Student: The target is Portal protein: MQDISSRGMLSYDRNKKEVVKIRLLNPYFEEEIEVSESYDDIKNQLKYYGLGNLNFITVTKRNYNKRIVDNTILINPKNFSSVEISKHIIDGDIKL

The starting binder is: SELRAILDELRDEAVPRFRRALEEVRAGEEDPGDVADAADNEGQQLLRRVVAVIPAGLEPEGAEAEELRRGFRRAQREFRAIMERLKELARAQ

The predicted pose of the binder on its target:
Amino acid sequence: MQDISSRGMLSYDRNKKEVVKIRLLNPYFEEEIEVSESYDDIKNQLKYYGLGNLNFITVTKRNYNKRIVDNTILINPKNFSSVEISKHIIDGDIKL
Amino acid sequence: SELRAILDELRDEAVPRFRRALEEVRAGEEDPGDVADAADNEGQQLLRRVVAVIPAGLEPEGAEAEELRRGFRRAQREFRAIMERLKELARAQ
Repeated sequence: MQDISSRGMLSYDRNKKEVVKIRLLNPYFEEEIEVSESYDDIKNQLKYYGLGNLNFITVTKRNYNKRIVDNTILINPKNFSSVEISKHIIDGDIKL
Repeated sequence: SELRAILDELRDEAVPRFRRALEEVRAGEEDPGDVADAADNEGQQLLRRVVAVIPAGLEPEGAEAEELRRGFRRAQREFRAIMERLKELARAQ
């Protein structure tokens, strides 16, 4: 087994985090929400919504002011032209 | 129309308000995280209002609809640019 050492990269990358975003679109306006659920969780919720097993998807919106409690949002994908999910790498909250 | 009222609010009220707020953040007078969250909430409220008027699957046609789409595109581009700058400043602190 080849052991790939990435200690240097991990040292730089440990202050980065992966976030999941949902884009909600209609013909006039779009919005993007950063959520705490994993990409696979949202993907599975959209799958079960499409099969008729869920009436809504449920996500937790993150805030930039970290003293504010995150909000639960119910999203009905039917209300939008498209619902897109993506992963992003952003700088994390660094406390030493 | 209600769509035009939403566009006017975005263009004439929200964008100028958050442009000023961005300057206050740059001057150290406002917290970038608080302002970014406020702008994010404004965008979500505007989206909810647009969805209530024009559900997905409806494609309004005509010169007025095209004018409104262009107006929203321009105003939204400016609002998004301000939002992205606020988010960059919030992450940097």

Tutor: Every structure and effect on binding here comes from computation, not experiment.

Student: What is your verdict on the binder mutations L3H/Q44N/V51Y/R69K: help, hindrance or neither?

Tutor: A predicted hindrance, so the start remains the working design. The original side chains touch the target's Y28 (from L3 and R69), E31 and K61 (from Q44), and N79 and F80 (from V51). The variant cannot be placed reliably, leaving the cause unclear.

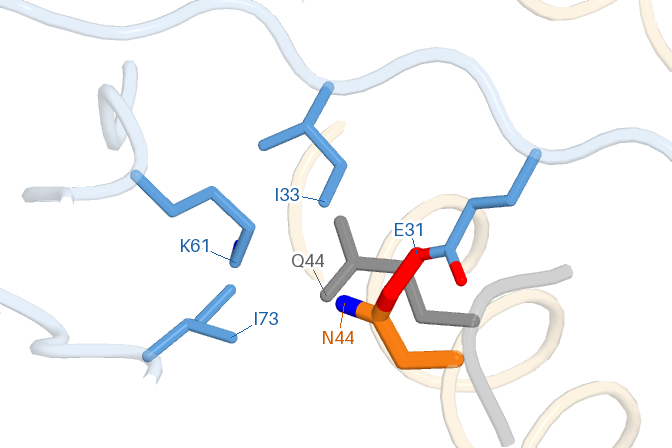
Q44N near target E31, I33, K61 and I73, with the old side chain gray, the new orange and target residues blue. These views use one predicted model apiece and draw its polar contacts as dashes; the text follows the consensus of the predictions, so the two can differ.

Student: If we introduce L46A/R80E, should the binder improve?

Tutor: No, expect a decline. A46 still touches the target's F29, but R80's salt bridges to target E30 and E32 give way to a negative charge beside E30. Repulsion plausibly contributes.

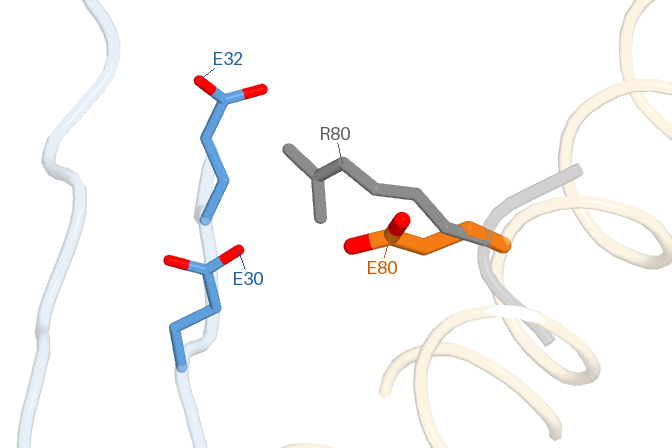
R80E with target E30 and E32.

Student: Is F72V/R80F an upgrade over the working design?

Tutor: No, a large predicted downgrade, with no dependable pose. Valine offers less surface than F72 lays against the target's Y28 and F29, and phenylalanine cannot form R80's salt bridges. Either could matter.

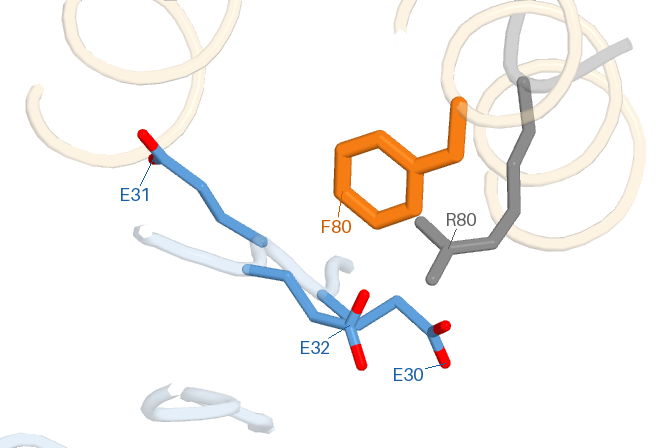
R80F with target E30, E31 and E32.

Student: How would you judge D37Y/L47Y/L58A?

Tutor: About even in the predictions, so we keep the start. Y47 adds a hydrogen bond to the target's L24 backbone, while Y37 gives up aspartate's bonds to the backbone of target Y64 and N65. A58 only grazes target P27. Gains and losses may cancel.

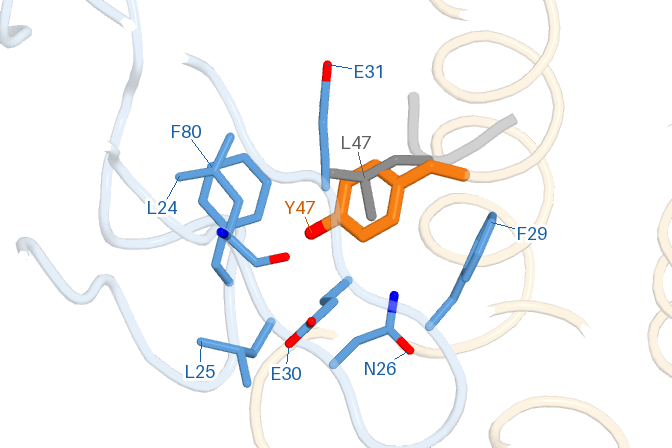
L47Y with target L24, N26, F29, E31 and F80.

Student: Should we expect an improvement from G43A/L47Q?

Tutor: Yes, a large one, and this becomes the working design. Q47 keeps leucine's contacts with the target's F29, E31 and F80, and adds hydrogen bonds to N26 and the L24 backbone. Its amide seems suited to polar groups that leucine leaves unpaired. A43 rests on F29, which glycine hardly reached, so both mutations may contribute.

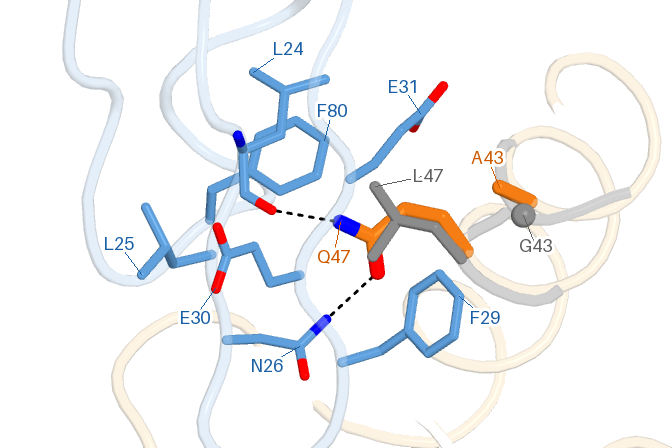
L47Q and G43A with target L24, N26, F29, E31 and F80.

Student: Would E29R/Q44R/Q76V be a step up?

Tutor: Yes, a predicted upgrade, and we carry all three forward. Q44 merely touched the target's E31, whereas R44 forms a salt bridge with it and reaches I73. V76 stays against target F29 but sheds glutamine's bonds to the Y28 and E30 backbone. The binder's R29 makes no lasting contact. The new charge pair is a plausible, unisolated cause.

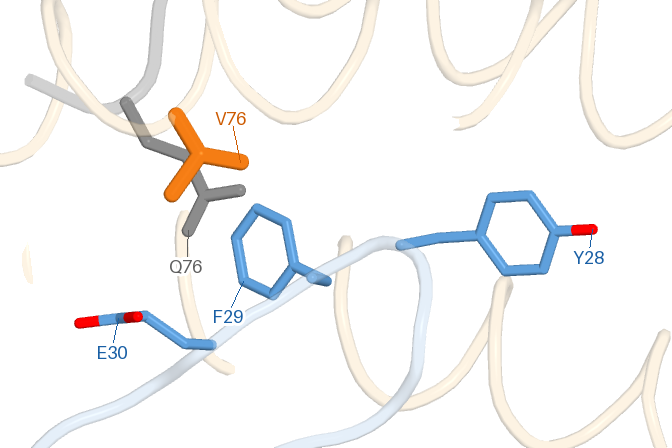
Q76V with target Y28, F29 and E30.

Student: Does A39L/F79Y/M83Q/K87R help, hinder or do neither?

Tutor: It is predicted to help, and becomes the working design. Unlike phenylalanine, Y79 engages the target, touching F29 and hydrogen-bonding to the E30 backbone. K87 only leaned on target Y64, while R87 adds salt bridges to E32 and E34 and a bond to the E32 backbone, despite lying near positive K21. Q83 brushes E32, and L39 makes no steady contact.

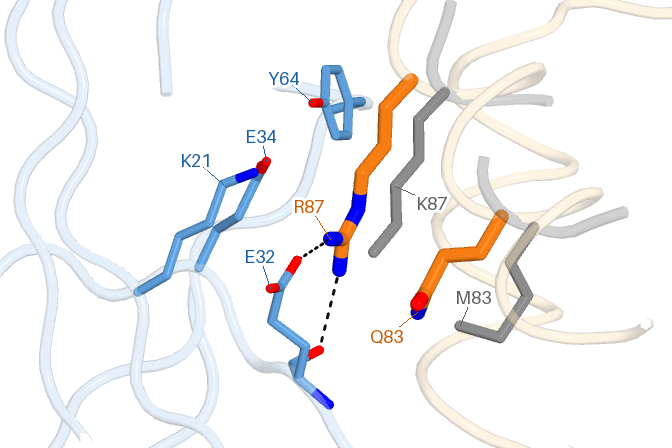
K87R and M83Q with target K21, E32, E34 and Y64.

Student: If we make A43F/L46F/Q47L/L58R, does binding improve?

Tutor: No, expect a steep decline. Both phenylalanines touch the target's F29, and R58 finds no partner, but L47 cannot hydrogen-bond to target L24 or N26. The binder's Y79 also loses its contacts, perhaps displaced by the added bulk.

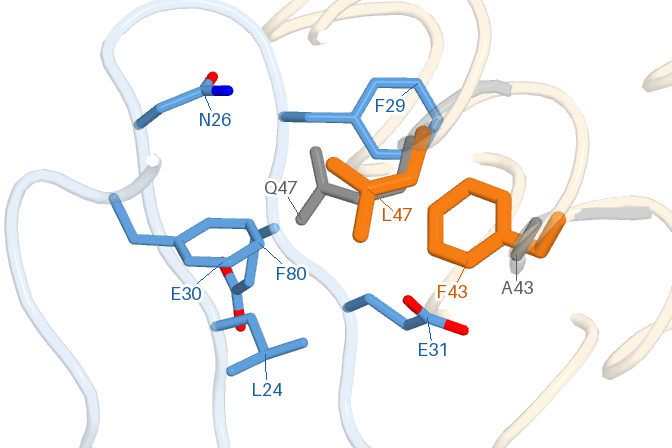
Q47L and A43F with target L24, N26, F29, E31 and F80.

Student: Is R44L/Q47L/R87K an upgrade?

Tutor: No, a major predicted downgrade. The leucines still nestle against the target, but position 44 loses its salt bridge to E31, and 47 its hydrogen bonds. K87 retains only target Y64. Nonpolar contact apparently cannot replace these polar pairings.

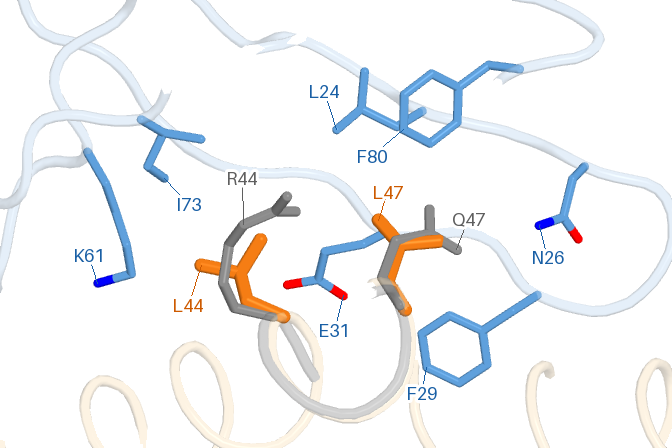
Q47L and R44L with target L24, N26, E31 and I73.

Student: What is your verdict on A36S/R80N?

Tutor: A serious hindrance, as modelled. Short, neutral N80 hardly reaches the target's E30 and loses both of arginine's salt bridges. S36 only skims target Y64, and the binder's D37 loses its hold there too, so two patches suffer.

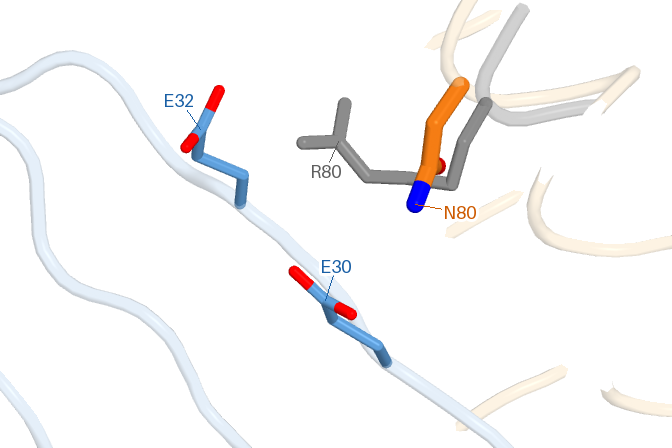
R80N with target E30 and E32.

Student: Should A43K/Q47W/V50E/E84H improve the binder?

Tutor: No, expect a sharp decline, with no trustworthy pose to explain it. A43, Q47 and V50 all touch the target's F29, where charges and a bulky tryptophan may fit poorly. Removing E84's negative charge from beside target E32 does not rescue the combination.

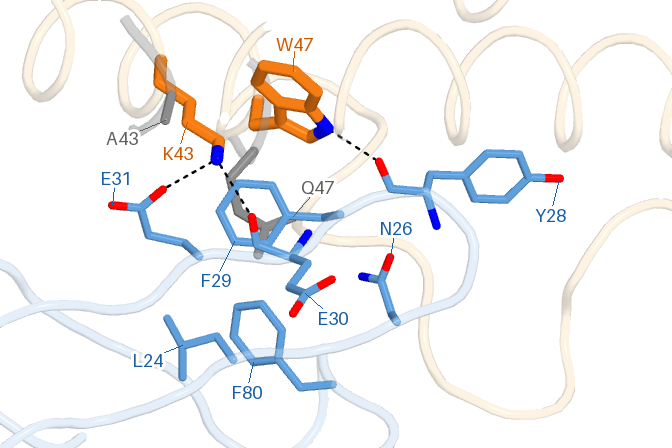
Q47W and A43K with target L24, N26, F29 and F80.

Student: Does D40E/L68W beat the working design?

Tutor: No, it is predicted to be far worse. E40 preserves the salt bridge to the target's K61, but W68 loses leucine's contact with Y28. Elsewhere, the binder's A36 and A43 lose their packing and Y79 its hydrogen bond, suggesting a shifted fit.

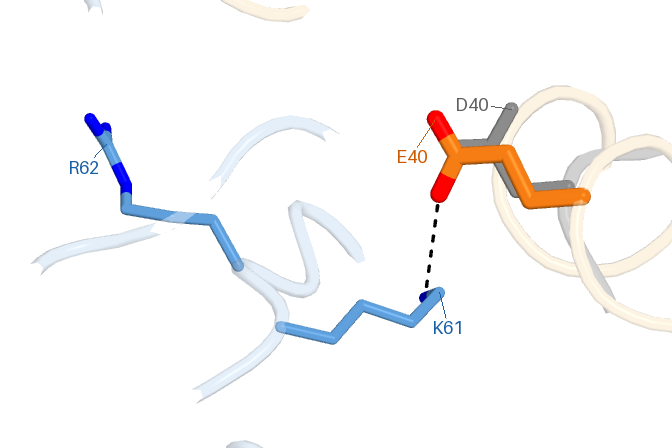
D40E with target K61 and R62.

Student: Is Q47V/A56D a help, a hindrance or neither?

Tutor: A large predicted hindrance. V47 keeps the packing but, like leucine, forfeits the bonds to the target's L24 and N26. D56 gains a salt bridge to target K78 while surrendering alanine's contacts with N79 and F80.

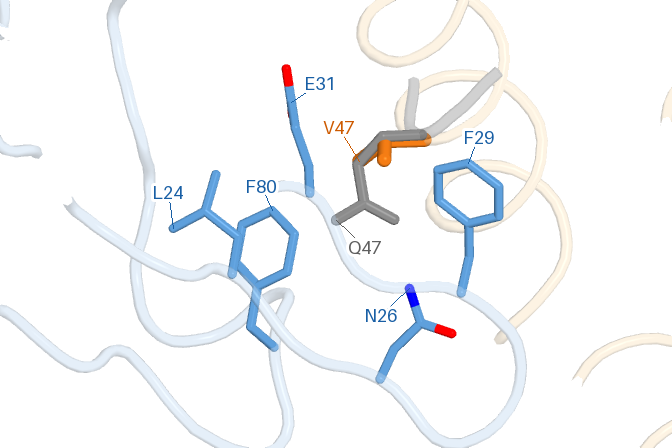
Q47V with target L24, N26, F29, E31 and F80.

Student: If we introduce R44F/P60V/V76I/E84D, should we expect a gain?

Tutor: No, expect a big drop. F44 still touches the target's E31 and I73 and bonds to E31 through its backbone, but the salt bridge is gone. V60 loses proline's contact with target Y28. I76 and D84 keep their predecessors' neighbors, making them less obvious suspects.

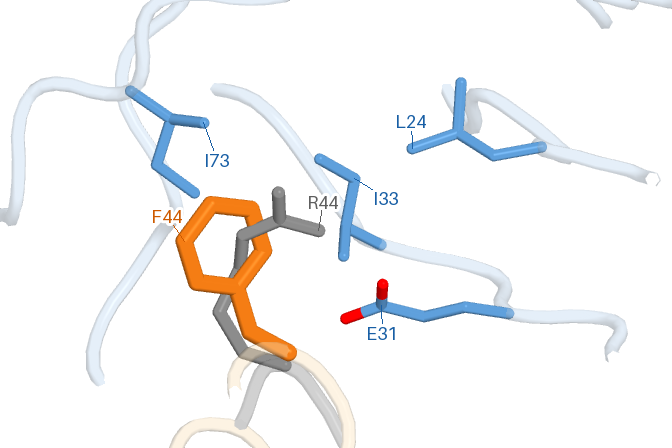
R44F with target L24, E31, I33 and I73.

Student: Is L3V/R44K/A90M an upgrade?

Tutor: No, a severe predicted downgrade, and its placement is uncertain. Lysine keeps the charge R44 presents to the target's E31, but the side chains that met Y28 and Y64 change too. We cannot tell whether lysine alone would serve.

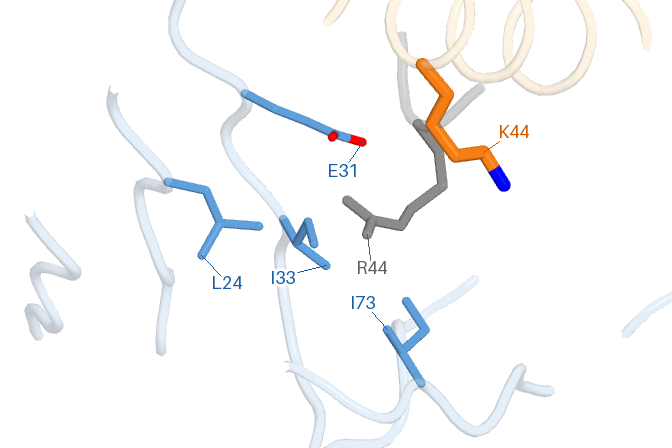
R44K with target L24, E31, I33 and I73.

Student: How do you judge V51K/F72M/Q83N/A90Y?

Tutor: A strong predicted hindrance, again without a reliable pose. The mutations put a charge where V51 meets the target's F80, remove a ring from beside Y28 and F29, shorten a residue that grazes E32, and add bulk by Y64. No single one can be blamed.

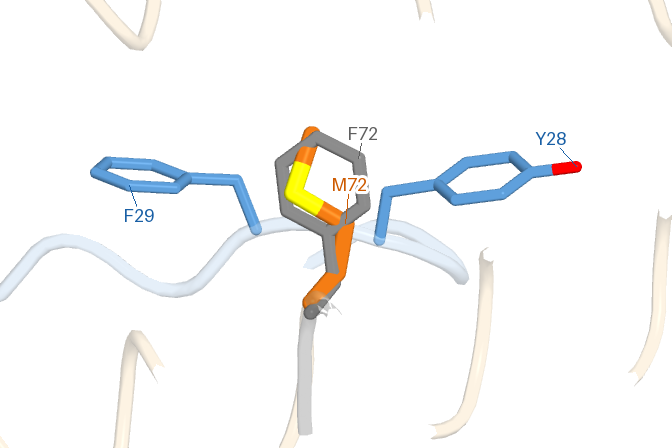
F72M, laid onto the working design's pose, with target Y28 and F29.

Student: Which design comes out best overall?

Tutor: The one carrying G43A/L47Q, E29R/Q44R/Q76V and A39L/F79Y/M83Q/K87R. Its interface is modelled confidently, and it is predicted to bind far better than the start.

Its sequence is: SELRAILDELRDEAVPRFRRALEEVRAGREDPGDVADALDNEARQLQRRVVAVIPAGLEPEGAEAEELRRGFRRAVREYRAIQERLRELARAQ

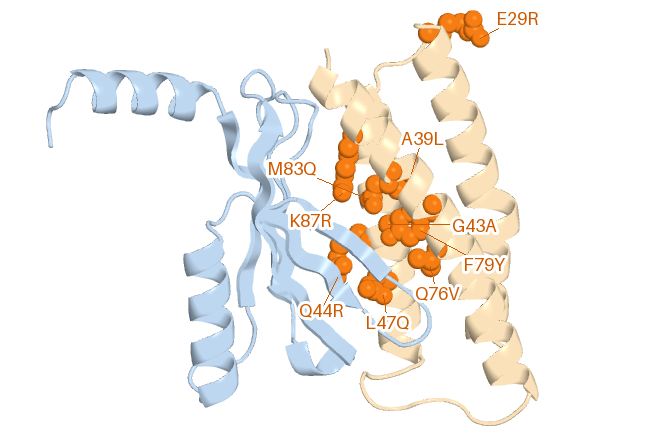
The final complex, with the target pale blue, the binder pale orange and side chains that differ from the start as orange spheres.

Student: So what does this target want from a binder?

Tutor: The predictions favor nonpolar cover for the target's Y28 and F29, supplied by binder residues including L3, A43, L46, V50, P60, L68, F72 and V76. At that patch's edge, they favor glutamine at binder position 47 to bond with target L24 and N26, and tyrosine at 79 to reach the E30 backbone.

Binder arginines at 44, 80 and 87 suit the acidic strand formed by target E30, E31, E32 and E34. The binder's D37 and D40 pair with target K61, while small A36 and A90 rest on Y64.

The mutations all came in groups, so individual preferences remain inferences. Still, the predictions argue against removing those arginines, making position 47 nonpolar, or crowding the target's aromatic rings with bulky or charged side chains.